An antibody Fv against a HicB family protein

The starting design is an antibody Fv that sits across strands, helices and loops of a HicB family protein from Bacilli. All structures and changes in binding described here come from computation, not measurement. Residues are numbered sequentially along each chain, not by an antibody scheme.

Target: MKYFAILHKNKNNQFEVSFPDLAPAAATFGDTLEEAIESAHDSLTGYLLTAEDYNEVVTAPTNNPSIFKIQGSDIIVPVEVNLEFERIKEQNN

Starting design: VH: EVQLVESGAEVKKPGSSVKVSCKASGDTFSTYIISWVRQAPGQGLEWMGGILPKRGITNYAQKFQGRVTITADESTSTAYMELSSLRSEDTAVYYCARLGPFAITPGGIRGPILVWGQGTTVTVSS VL: QSALTQPASVSGSLGQSVTISCTGSSSDVGGYGFFSWYQQHPGKAPNLMIYDTNRPKGVSNRFSGSKSGNTASLTISGLQAEDEADYYCSSSDESGNLVFGGGTKLTVL

The predicted pose of the binder on its target:
Amino acid sequence: MKYFAILHKNKNNQFEVSFPDLAPAAATFGDTLEEAIESAHDSLTGYLLTAEDYNEVVTAPTNNPSIFKIQGSDIIVPVEVNLEFERIKEQNN
Amino acid sequence: EVQLVESGAEVKKPGSSVKVSCKASGDTFSTYIISWVRQAPGQGLEWMGGILPKRGITNYAQKFQGRVTITADESTSTAYMELSSLRSEDTAVYYCARLGPFAITPGGIRGPILVWGQGTTVTVSS
Amino acid sequence: QSALTQPASVSGSLGQSVTISCTGSSSDVGGYGFFSWYQQHPGKAPNLMIYDTNRPKGVSNRFSGSKSGNTASLTISGLQAEDEADYYCSSSDESGNLVFGGGTKLTVL
């Protein structure tokens, strides 16, 4: 499954992560761009696994990110999760 | 299917400390946040704080700041809550809890509690 | 800091419906989309009944949740004796702390 994340650099130079299709859920942050992207994957994974466990209807991902409201320095990042693979990792760990 | 199993009941004297453990089973720590909630006899639920073990991020309720320490050991899938300088008002059942869908900000952690431990009774008496 | 306000008690007859309200004291409490409801029977740990408007797997469809602004409601239809319990709402405050309402004792008449 693939959702677009918006990475917004705050006044403390941290990258705040939001998922417009899921907001306010799955929001996270990182102190660097790399940490924020990794945290975005972890947060999206946790959200999707929880929704699966609770048989919740998940908002479908938007395929055209140009409709998102962004600020000038924001970064749009595609975040992809293989939910079956992540479930197997969780069960074996 | 995820279960949280807490350590056994404790009787403590005022001024001492207590450390309650919470072992997760059937799943990993890294997907959820572990929180601690207490309930004094006949009273409501009171959040104490939480930890995201994978990132080591902790958040404490203002009331307990300076007295509570929350830690986790990923290798044993166990979270811990230590409360120091105990007083009779700290007599309560202490629950560990797993949060589900969440939002994480530099200022804190948000989300519903999906799974509760069975509770640990701590009695503080002289 | 702002708390969640619930009635101390509610009552209803078998087979009827009851609604329990939960109101945040500021616009930021509950604005984060994570209102939740917990049922607690005496001597037992709480159980999640509703988060936002969603009902977890295994929870009876007699339980439903709604939200408008900073107020959430739990509705229990077709009241049964086993519904007699304490009910807590929860949300996050503006600082990200988890906040509980004071609890509501439901009495089934």

In CDR-H3, heavy F102 and I104 pair their backbones with target A26 and A27, while heavy I104 and P106 cover target F29. CDR-H2 adds polar contacts, including a salt bridge from heavy K54 to target D42. The light chain meets target P24, A25 and the stretch from Y54 to E56.

Heavy R55I replaces a CDR-H2 arginine that hydrogen-bonds to target T28, S39 and the backbone of F29. Bearing this mutation, the Fv is predicted to bind much less strongly. It cannot be placed reliably on the target, probably because isoleucine has neither the reach nor the hydrogen-bond donors of arginine.

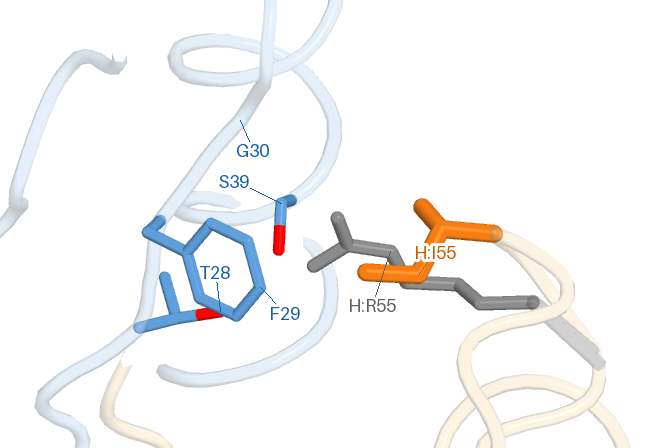
Heavy R55I, with the old side chain gray, the new one orange, and target T28, F29, G30 and S39 blue. Only one of the repeated predictions is pictured each time, with dashes for its possible hydrogen bonds; the text counts only contacts that most of the models share.

Heavy P106R + light Y32D changes a proline resting on target Q14 and F29 and a CDR-L1 tyrosine that grazes target P24. From what the model says, the pair likely diminishes binding greatly. No convincing complex emerges. Losing the proline's rigidity and packing may matter, but either new charge could also be responsible.

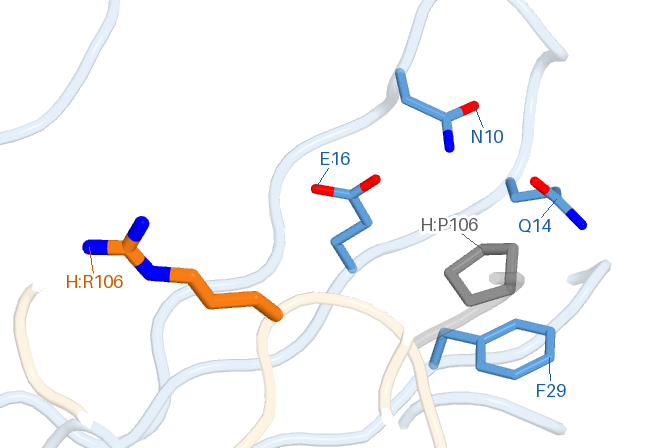
Heavy P106R, laid onto the parent's pose, with target N10, Q14, E16 and F29.

Heavy P101S alters a CDR-H3 proline lying against target Y47 and T50. Relative to the parent sequence, the predicted interaction is about as strong, and the mutation is not kept. Serine still touches target Y47, suggesting that the proline's contact with T50 contributes little.

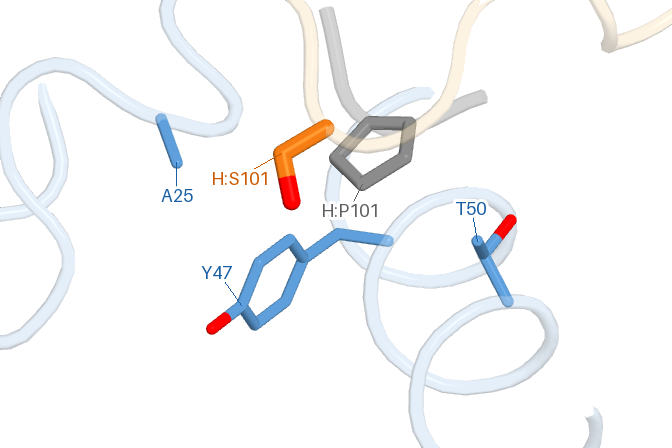
Heavy P101S with target A25, Y47 and T50.

Heavy I109L + light Y51T changes a CDR-H3 residue with no lasting target contact and a framework tyrosine that leans on target E56. This variant's affinity is estimated to be far higher, and it becomes the parent sequence. Neither new side chain holds the target, although heavy F102 now reaches target S43. The contacts do not readily explain so large a gain.

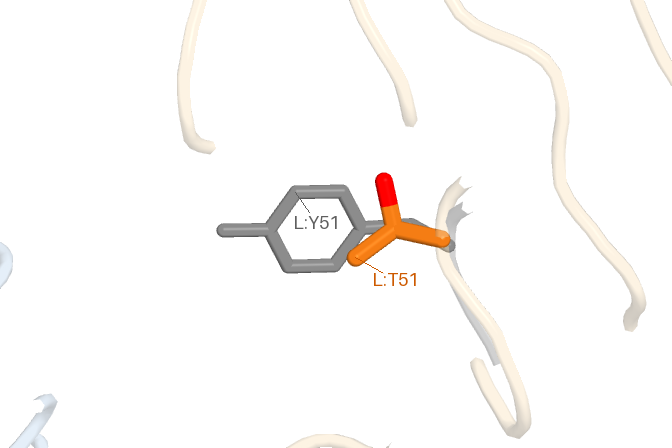
Light Y51T, with the old binder laid onto the new pose and no target residue near enough to draw.

Heavy I104Y replaces the isoleucine that pairs with the backbone of target A27 and lies over T28 and F29. With this mutation, the Fv is expected to bind far less strongly. Its position on the target becomes uncertain, perhaps because a large ring cannot fit where the two backbones run so close.

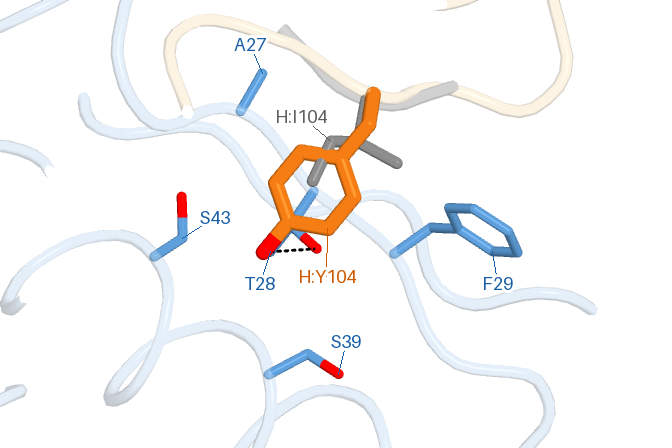
Heavy I104Y with target A27, T28, F29, S39 and S43.

Heavy T31D + heavy F102R changes a CDR-H1 threonine touching target D42 and the phenylalanine beside target A26 and S43. The model indicates that binding likely falls sharply. The Fv shifts: heavy R102 keeps the backbone bond and forms a salt bridge with target E56, but heavy D31 makes no stable contact, and heavy R98 and P101 release target T50 and Y47. Repulsion between the new aspartate and target D42 may contribute.

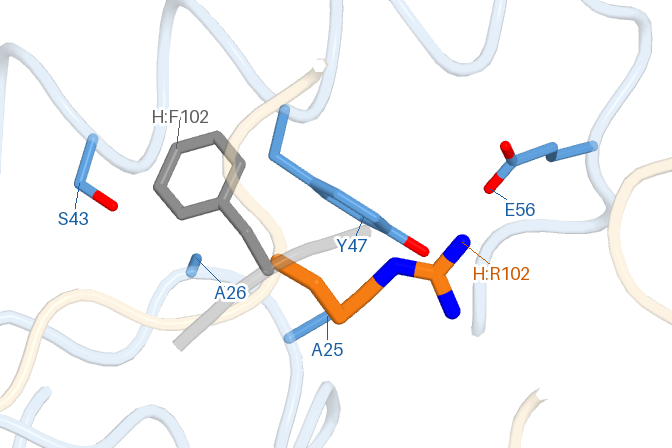
Heavy F102R with target A25, A26, S43, Y47 and E56.

Heavy F102N changes that phenylalanine alone, removing the ring from target S43. Compared with the parent sequence, the computed interaction is stronger, and the mutation is carried forward. Asparagine preserves the backbone bond to target A26, and light N54 regains contact with target E56. A smaller, neutral polar side chain may simply be easier to accommodate here.

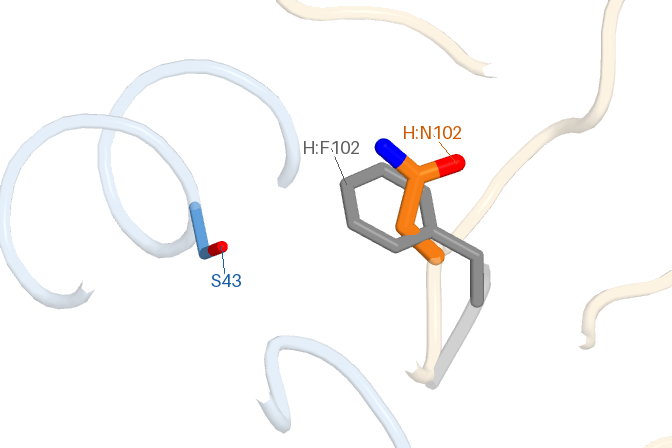
Heavy F102N with target S43.

Heavy P112I + light F34Y + light T51Y changes a CDR-L1 phenylalanine on target P24 and A25, and two residues without steady contacts. Estimated affinity is higher than that of the parent sequence, and all three are kept. Both tyrosines hydrogen-bond to target E56, and the restored light Y51 also lies against target T50 and Y54; heavy I112 stays unengaged. Hydroxyls sharing one carboxylate are a plausible source of the gain. Since light Y51 was earlier removed in a favorable variant, its value may depend on its neighbors.

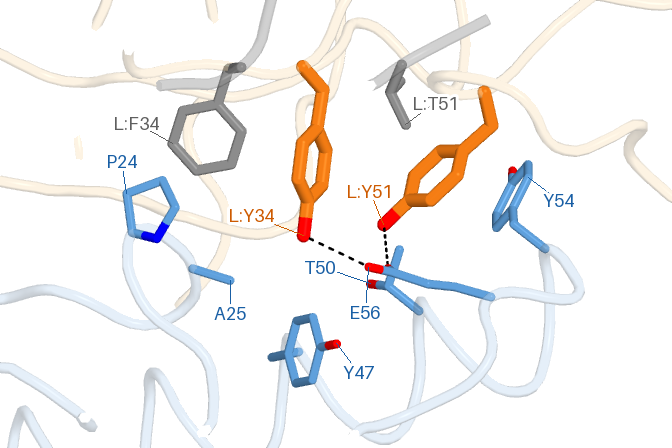
Light F34Y + light T51Y with target P24, A25, Y47, T50, Y54 and E56.

Heavy I104M replaces the isoleucine over target T28 and F29, whose backbone now pairs with both A27 and T28. Carrying methionine, the Fv is predicted to bind much more weakly. The packing persists, but the backbone bond to target T28 disappears, as does a bond from heavy Y32 to target E90. Isoleucine's particular shape may help keep the backbones aligned.

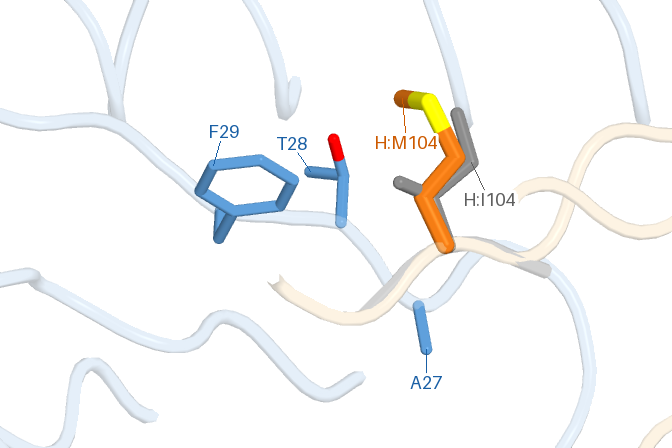
Heavy I104M with target A27, T28 and F29.

Heavy N102F + light Y34F restores phenylalanine at positions bonded to target A26 and E56, respectively. According to the model, this likely reduces binding severely. Heavy F102 retains the backbone bond, while light F34, lacking a hydroxyl, leaves target E56 for P24 and A25. The result fits a preference for both polar residues without separating their shares.

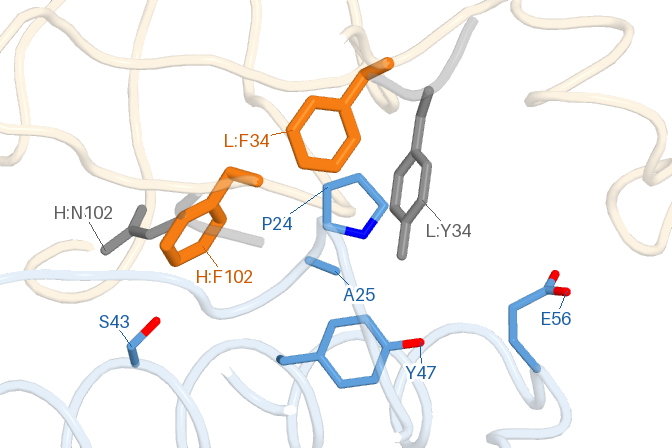
Heavy N102F + light Y34F with target P24, A25, S43, Y47 and E56.

Light E94D shortens an acidic CDR-L3 residue that has no persistent contact with the target. Relative to the parent sequence, it makes the modelled interaction stronger and is retained. The aspartate has no persistent contact either, so the interface offers no direct explanation.

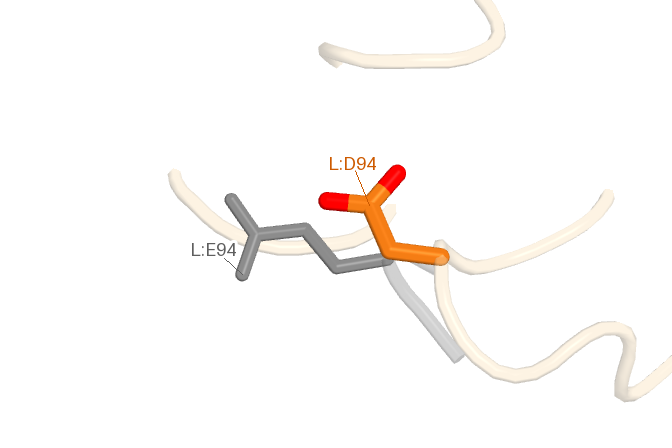
Light E94D, with no target residue near enough to draw.

Heavy D27K + heavy I104M + heavy P106Y changes an aspartate brushing target E90 and N93, the isoleucine along target A27 to F29, and the proline on target Q14, E16 and F29. The variant's affinity is estimated to be far below the parent's. No dependable binding position is found. Heavy I104M was already unfavorable alone, so the effect of the other two is unclear.

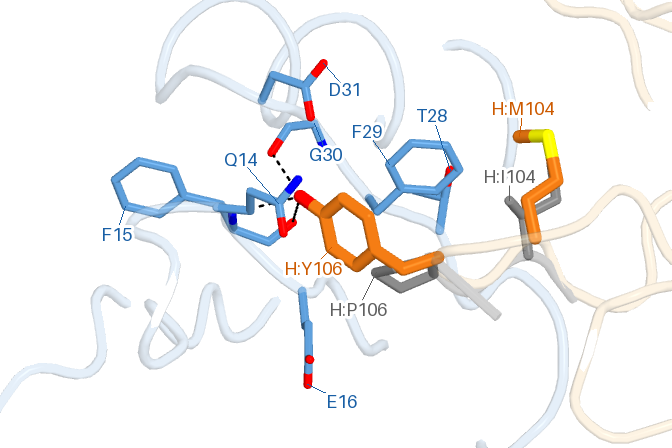
Heavy I104M + heavy P106Y with target residues including Q14, E16, T28 and F29.

Heavy Y32N removes a CDR-H1 ring that touches target G46 and hydrogen-bonds to target E90. Bearing asparagine, the Fv is expected to bind with roughly unchanged strength, and the parent sequence stands. The new residue makes no steady contact, which suggests that the tyrosine's contacts add little.

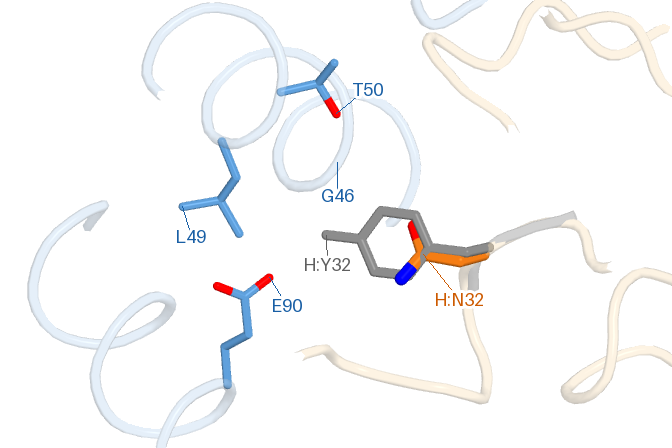
Heavy Y32N with target G46, L49, T50 and E90.

Heavy A103F + heavy I104V + light Y34N changes residues touching, respectively, target P24, target A27 to F29, and target A25 and E56. From what the model says, the combination likely diminishes binding. Heavy F103 spreads onto target A25, but heavy V104 loses the backbone bond to target T28, heavy N102 loses its bond to target A26, and light N34 disengages. The added packing probably fails to repay the lost hydrogen bonds.

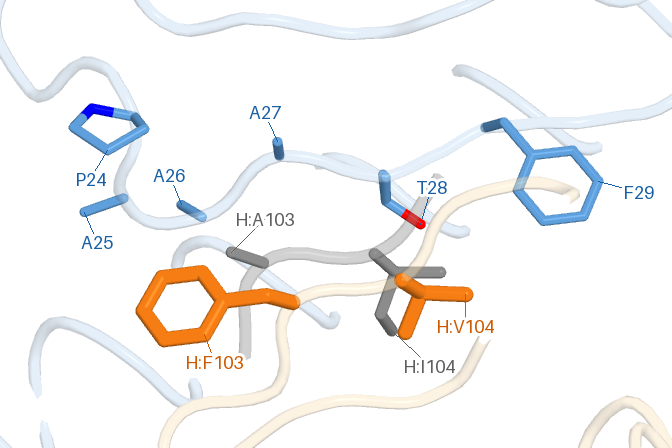
Heavy A103F + heavy I104V with target P24 through F29.

Heavy D27N + heavy A103M + light Y51H changes the aspartate near target E90 and N93, the alanine on target P24, and the tyrosine across target T50, Y54 and E56. Against the parent sequence, the predicted interaction is weaker. Heavy N27 settles on target E90 and heavy M103 reaches target A25. Light H51 holds only target E56, which light Y34 releases. Disruption of the tyrosine pair may be the cost, though no mutation is isolated.

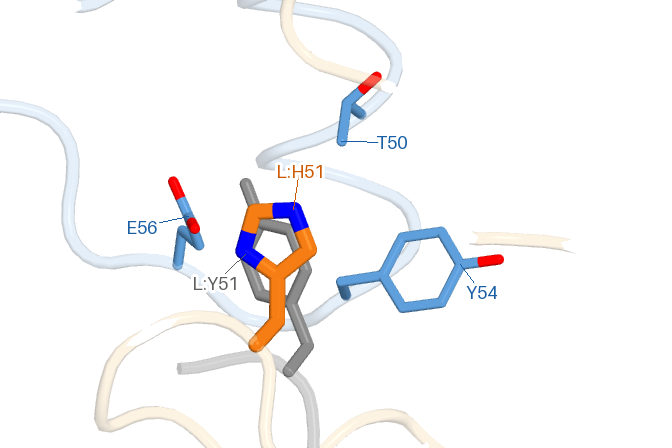
Light Y51H with target T50, Y54 and E56.

Heavy R55L replaces the arginine that now forms a salt bridge with target E35 while bonding to S39 and the backbone of F29. Its affinity is estimated to be much lower than that of the parent sequence. As with isoleucine, no reliable complex results, suggesting that a hydrocarbon side chain cannot stand in for this polar network.

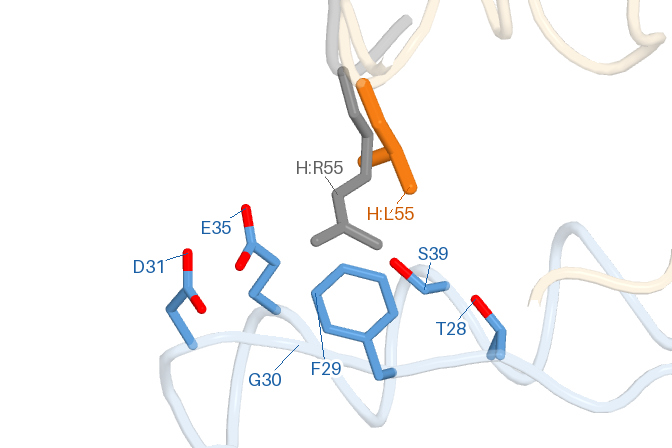
Heavy R55L, laid onto the parent's pose, with target residues including F29, E35 and S39.

The best design carries heavy F102N + I109L + P112I and light F34Y + E94D, with light Y51 back as it began. It has a confidently modelled interface and is predicted to bind far more strongly than the starting design.

Final design: VH: EVQLVESGAEVKKPGSSVKVSCKASGDTFSTYIISWVRQAPGQGLEWMGGILPKRGITNYAQKFQGRVTITADESTSTAYMELSSLRSEDTAVYYCARLGPNAITPGGLRGIILVWGQGTTVTVSS VL: QSALTQPASVSGSLGQSVTISCTGSSSDVGGYGYFSWYQQHPGKAPNLMIYDTNRPKGVSNRFSGSKSGNTASLTISGLQAEDEADYYCSSSDDSGNLVFGGGTKLTVL

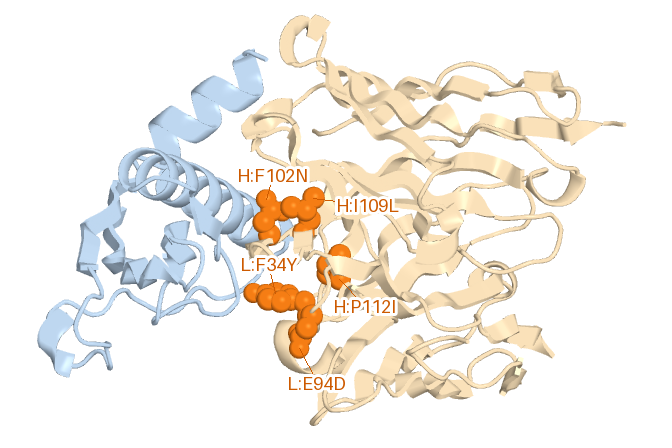
The final complex, with the target pale blue, the binder pale orange, and side chains that differ from the start as orange spheres.

The predictions favor a binder whose CDR-H3 backbone pairs with target A26 to T28, with isoleucine at heavy 104 and asparagine, rather than phenylalanine, at heavy 102. They favor arginine at heavy 55 for target E35, S39 and the F29 backbone. Tyrosines at light 34 and 51 appear to suit target E56, and proline at heavy 106 appears to suit target F29, although that evidence comes only from combined mutations. Heavy 32 and 101 tolerate smaller polar residues. The predictions argue against aliphatic replacements at heavy 55, reshaping heavy 104 and, more tentatively, placing an acid beside target D42 or trading hydrogen bonds for bulk.